# Designing a nanobody against a calcineurin-like phosphoesterase

The target is a calcineurin-like phosphoesterase domain-containing protein from Bacteroidota.

Target sequence: MIAGKTKFLCLNTNALESDYSNPVPDFSFIEQERQKDITRFEQTVVVMHARPTSDQFNNNVASVFQYSIKQFPNLLYCTNGHDHIYQKEDIFKDGIIYYGTPNIGKRQFLIFTITKDHYTHELVSY

Starting nanobody, numbered sequentially along the chain: DVQLVESGGGLVQPGGSLRLSCAASESYFYNTLMAWYRQGPGEQRELVAVIFLLGGPWYADSVKGRFTISRDNAKNMVYLLMSNLRPEDTAVYYCNRLNSRPWGQGTQVTVSS

Structure prediction before any mutation:
Amino acid sequence: MIAGKTKFLCLNTNALESDYSNPVPDFSFIEQERQKDITRFEQTVVVMHARPTSDQFNNNVASVFQYSIKQFPNLLYCTNGHDHIYQKEDIFKDGIIYYGTPNIGKRQFLIFTITKDHYTHELVSY
Amino acid sequence: DVQLVESGGGLVQPGGSLRLSCAASESYFYNTLMAWYRQGPGEQRELVAVIFLLGGPWYADSVKGRFTISRDNAKNMVYLLMSNLRPEDTAVYYCNRLNSRPWGQGTQVTVSS
């Protein structure tokens, strides 16, 4: 999905949905998406289900996942659901921040504002 | 009828080189990411290298700069060229699709003086 000049790479990372015919994460899909519409975006945001290091991520390939998504133009940040709490972590200590979305029962949500080469985020309570 | 056949292992001195080979059926090999894993004595199987369809290969930090993964799609073969071998590279080496089963028997690599 491309909005403005930003590609939102939406990935299934829930290892419970993986099988030997349909592996999760799907690295072939990631590789194909990196080359698709390459002139239409200048920066990337990754949206995923389970984050690396969580118990529902396939952590045997966490470093391969990091490598794969960093091949995209200007990866700004990553977001994940699943954990139901607000989190902010540079998981691989490479400058890429993973933002966990809060539990809806806490009446909170995240807003990201994206500009060229930059972003800000805000945790909003309601 | 999926068969994974690893070969090319053996006994080698530190600093030596070996080239491992992996044969698989065309249907198992086609349009997939292939990988090499290894399992040392008393250790868990660890991912060593991945060969992508379009992108460059990934290597574990412990082997980066010494190992080279390659593939020959026409022959349904994957290779691992191991250079400057160290005793800690001693393991049974396995090839497979990334994140897949079943496993072959593997090929033993022993690095010892």

Every structure and binding outcome described here is a computational prediction, not a measurement.

1. F52S/S100L sharply reduces predicted binding. In the starting design, F52 in CDR2 rests against the target's E31 and Y67, while S100 in CDR3 only grazes target Y20. The variant has no reliable bound pose. Shrinking an aromatic ring to serine plausibly costs packing, but either substitution could be responsible.

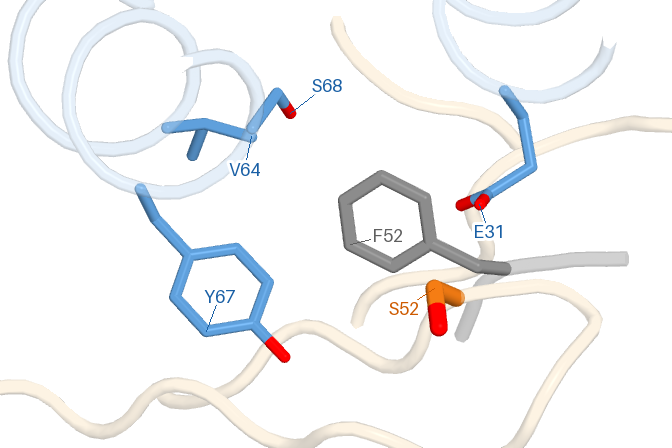
F52S beside target E31, V64, Y67 and S68, with the old side chain gray, the new one orange and the target's residues blue. The close-ups each come from a single predicted structure, whose polar contacts are dashed; the text follows the consensus of the predictions, so the two can differ.

2. With F52T/L53R/R101I, predicted affinity falls steeply. The ring at 52 is again replaced by a small polar group. The other substitutions alter L53 in CDR2, whose backbone hydrogen-bonds to target E31, and R101 in CDR3, which packs against and hydrogen-bonds to target Y20. No convincing complex emerges, and the effects cannot be separated.

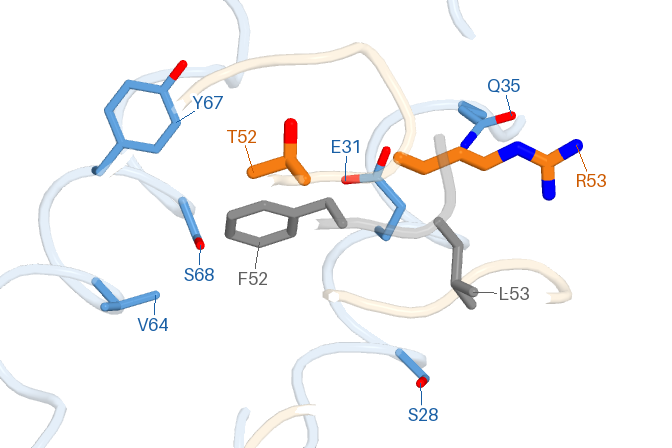
F52T and L53R near target S28, E31, V64 and Y67.

3. S100R alone is predicted to be severely damaging. The serine makes little contact with target Y20, yet with arginine there the nanobody finds no dependable pose. The contacts do not explain this, though a long, charged side chain may be hard to accommodate beside the target's loop.

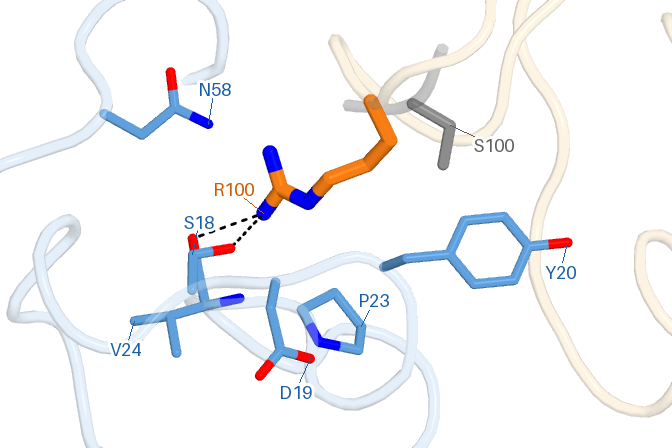
S100R near target D19, Y20, P23 and V24.

4. F52Y/G55R/G56A comes out far behind in the prediction, with no trustworthy pose. In the starting design, the backbones of G55 and G56 in CDR2 hydrogen-bond to target E31 and Y67, respectively. Adding side chains to these glycines could strain the loop, and the new hydroxyl at 52 could also interfere.

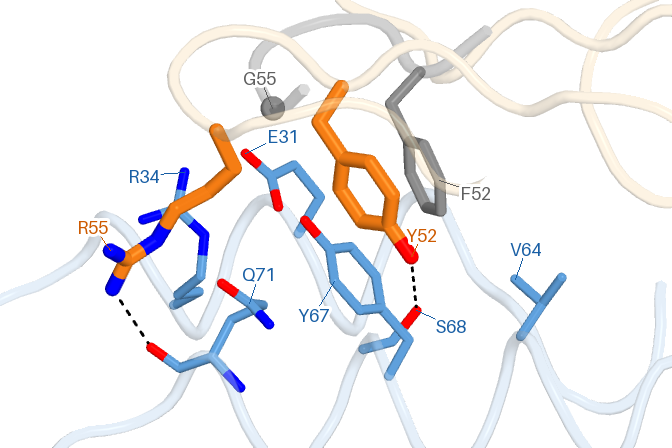
F52Y and G55R near target E31, R34, Y67 and S68.

5. L33I/R101I improves predicted binding and becomes the working design. In CDR1, L33 packs against target F27 and S28, whereas I33 keeps only F27. I101 still leans on target Y20 but lacks arginine's hydrogen bond, suggesting that nonpolar contact is enough there. Elsewhere, the binder's F52 reaches target V64, and its L98 loses target V61. The pair may seat the nanobody better, but neither substitution can take the credit alone.

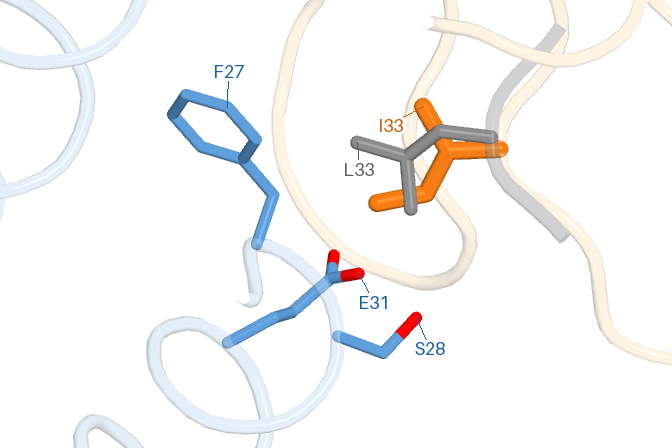
L33I beside target F27, S28 and E31.

6. Predicted affinity rises with N99Q. In the working design, N99 in CDR3 only brushes target Y20, F27, N58 and V61. Glutamine packs against target P23 and F27 and hydrogen-bonds to the backbone of V24 and P25. Its extra methylene probably lets the amide reach the main chain of this target loop. N99Q joins L33I/R101I in the working design.

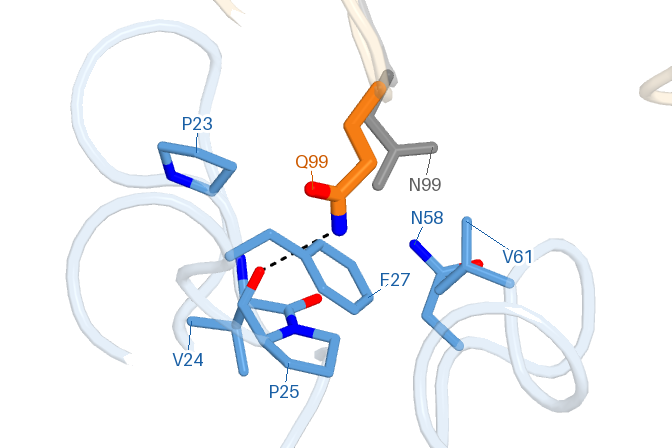
N99Q among target P23, V24, P25 and F27.

7. L53E/G56P/L98Q is computed to be strongly unfavorable. E53 keeps the backbone hydrogen bond to target E31 but brings its own negative charge close to that glutamate, and P56 keeps the backbone bond to target Y67. In CDR3, Q98 retains leucine's packing on target F27, adds V61 and hydrogen-bonds to the backbone of P25. The binder's V50 also picks up target V64. Charge repulsion may outweigh these gains, although a rigid proline or a polar residue at 98 could contribute.

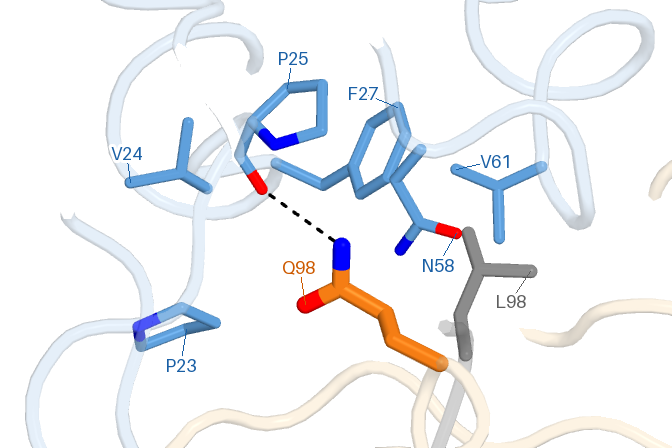
L98Q near target P25, F27 and V61, with the old binder laid onto the new pose.

8. L54M/G56N reduces predicted binding. L54 in CDR2 packs against target E31 and bonds to it through the backbone, whereas M54 merely skims target Q35. N56 hydrogen-bonds to target Y67 in place of glycine's backbone bond. The binder's L53 and G55 also lose their backbone bonds to E31, so this combination seems to loosen the loop's hold on the glutamate.

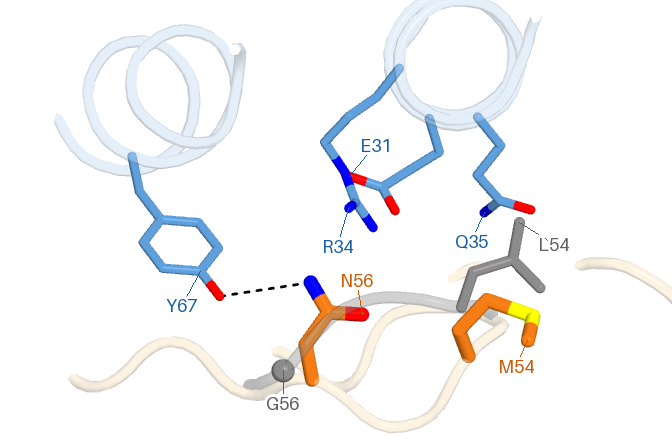
L54M and G56N near target E31, Q35 and Y67.

9. L53T is predicted to be tolerated, with little change either way. Threonine keeps the backbone hydrogen bond to target E31 and adds a side-chain bond, as a hydroxyl beside a carboxylate readily can. The binder's F52 slips off target V64, which may offset the gain. The working design keeps L53.

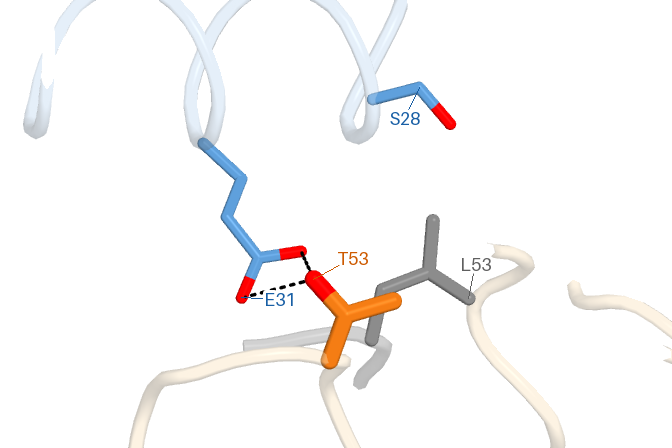
L53T beside target S28 and E31.

10. L54M by itself leaves predicted binding essentially unchanged. Methionine preserves leucine's backbone bond and packing with target E31, and also reaches Q35. Either flexible nonpolar side chain appears to fit, so the decline in variant 8 probably depends on G56N in that setting. L54M is not carried forward.

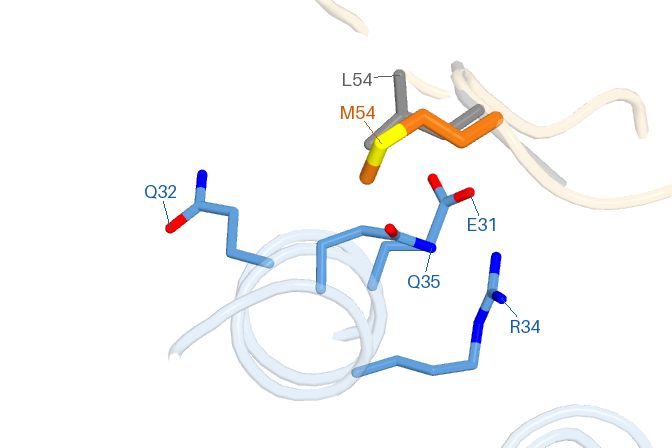
L54M near target E31, R34 and Q35.

11. L53T/L54M comes out about level in the prediction. T53 again adds a hydrogen bond to target E31, while M54 keeps its backbone bond but shifts its packing from E31 to Q35. The binder's Q99 gains target V61, F52 loses target V64, and G55 loses its bond to E31. These exchanges apparently cancel, and the working design stands.

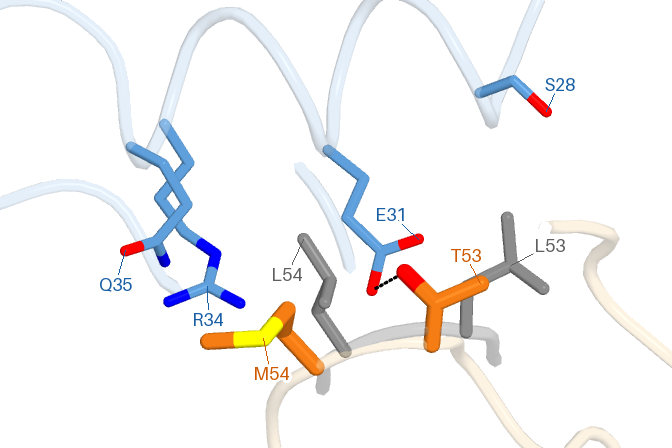
L53T and L54M near target S28, E31 and Q35.

12. For F52I/L54Y, predicted affinity drops a long way. In the working design, F52 lies against target E31, V64 and Y67, and L54 against E31. The variant yields no credible pose. Isoleucine is nonpolar but may not fill the space of a flat ring, and tyrosine could be too bulky at 54.

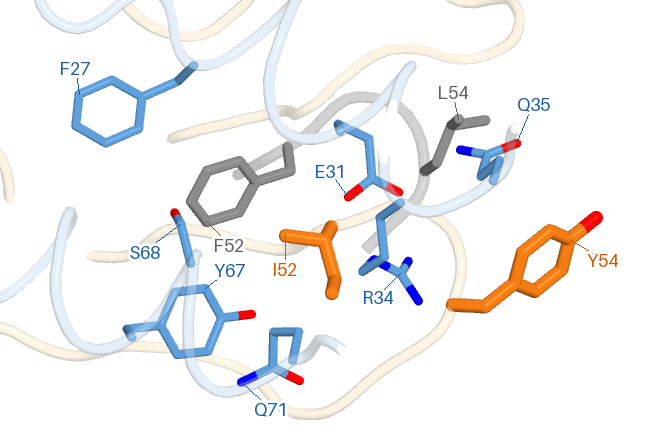
F52I and L54Y near target E31, Q35 and Y67.

13. I33Y/F52Y is predicted to be highly damaging. Both substitutions enlarge residues that pack on the target: I33 against F27, and F52 against E31, V64 and Y67. Crowding at either site is conceivable, but there is no reliable pose to check it against.

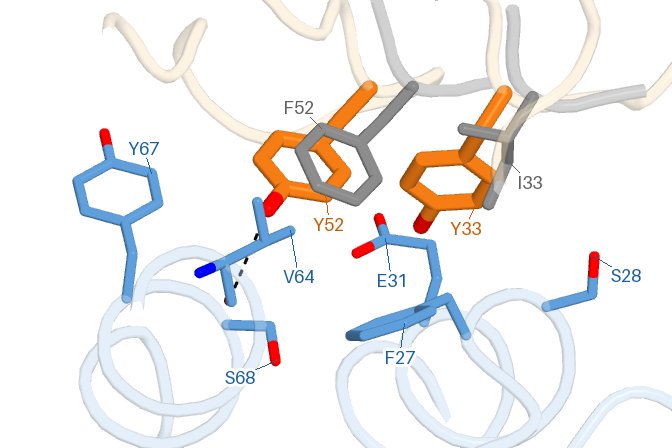
I33Y and F52Y near target F27, E31, V64 and Y67.

14. I33Y/L54Y/W58M falls far behind in the prediction and gives no well-defined complex. W58 in CDR2 normally covers target S63, V64 and Y67, a broad patch that slender methionine would probably struggle to span. The tyrosines replace aliphatic contacts with target F27 and E31, however, so the loss cannot be pinned on the tryptophan.

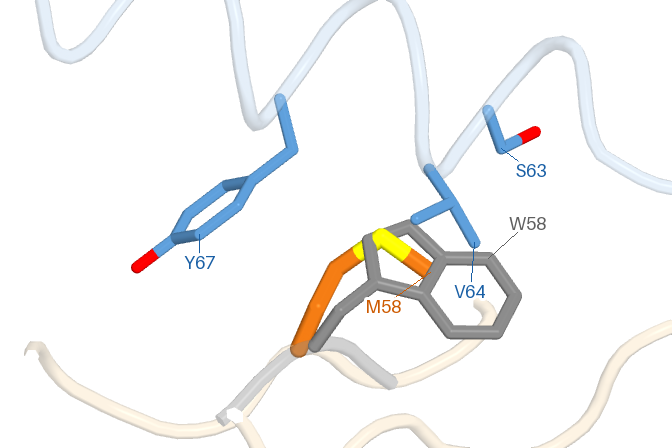
W58M beside target S63, V64 and Y67.

15. F52Y alone greatly reduces predicted binding. One added hydroxyl on the ring that lies against target E31, V64 and Y67 leaves the nanobody without a convincing pose. The site may be too tight, or may offer the hydroxyl no partner. This substitution could by itself account for variants 4 and 13, so those say little about their other substitutions.

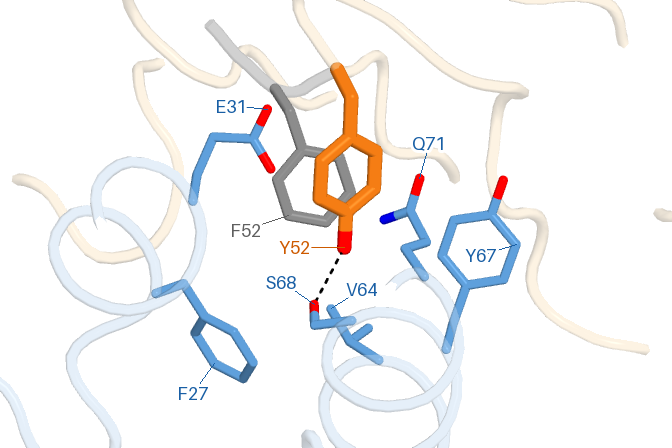
F52Y among target E31, V64, Y67 and S68.

16. L53T/G56N/P57A is predicted to be advantageous and is carried forward. T53 packs against target E31 and hydrogen-bonds to it through both backbone and side chain. N56 bonds to target Y67 in place of glycine's backbone, and A57 keeps proline's backbone bond to Y67. The binder's W58 gains a hydrogen bond to target S63, while F52 loses V64 and L54 lets go of E31. L53T alone is neutral and G56N also appears in an unfavorable variant, so context seems to matter. Removing the proline may let CDR2 settle differently, but P57A is never tested alone.

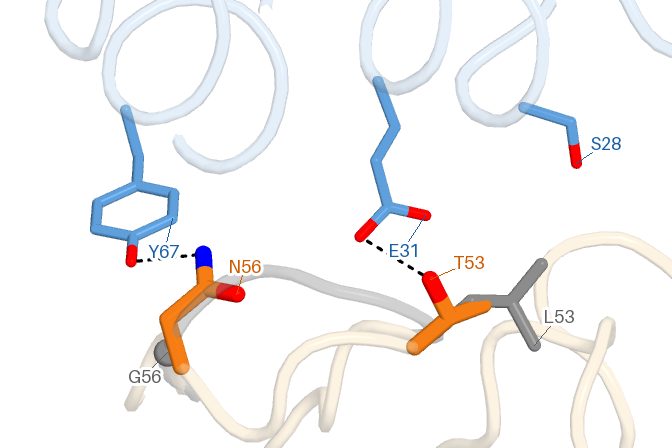
L53T and G56N near target S28, E31 and Y67.

The best design overall is variant 16, which carries L33I/L53T/G56N/P57A/N99Q/R101I. It has a confidently modelled interface and comes out far ahead of the starting nanobody in the prediction.

Final sequence: DVQLVESGGGLVQPGGSLRLSCAASESYFYNTIMAWYRQGPGEQRELVAVIFTLGNAWYADSVKGRFTISRDNAKNMVYLLMSNLRPEDTAVYYCNRLQSIPWGQGTQVTVSS

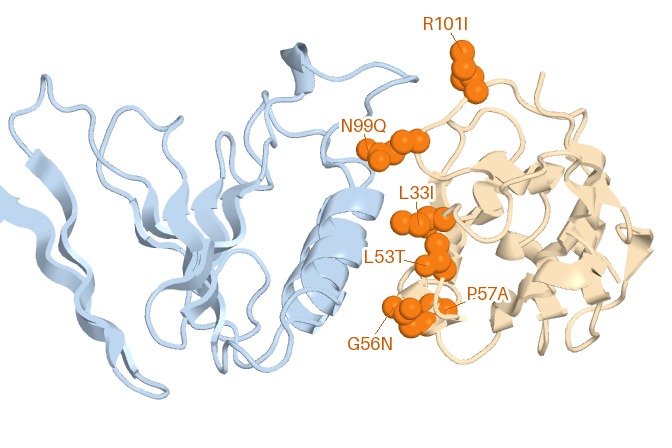
The whole final complex, with the target pale blue, the binder pale orange and the side chains that differ from the start as orange spheres.

Against the target's helices, the predictions favor a CDR2 that combines aromatic packing with hydrogen bonds. Keep phenylalanine at binder position 52, against target E31 and Y67: every variant that replaces it loses its pose, even with tyrosine alone. Tryptophan at 58 covers target S63, V64 and Y67 and is worth retaining, though the evidence is less direct. T53, N56 and A57 are favored as a set, bonding to target E31 and Y67. Position 54, near target Q35, accepts leucine or methionine.

Around target F27 and the neighboring loop, the predictions favor aliphatic packing from the binder's I33 and L98 on F27 and I101 on Y20. The clearest single gain is glutamine at 99, an amide long enough to reach the target backbone at V24.

The predictions argue against arginine at 100, where serine serves, and, less certainly, against an acidic residue at 53 beside target E31. Tyrosine at 33 or 54 appears only in strongly unfavorable combinations, so it remains suspect without being ruled out.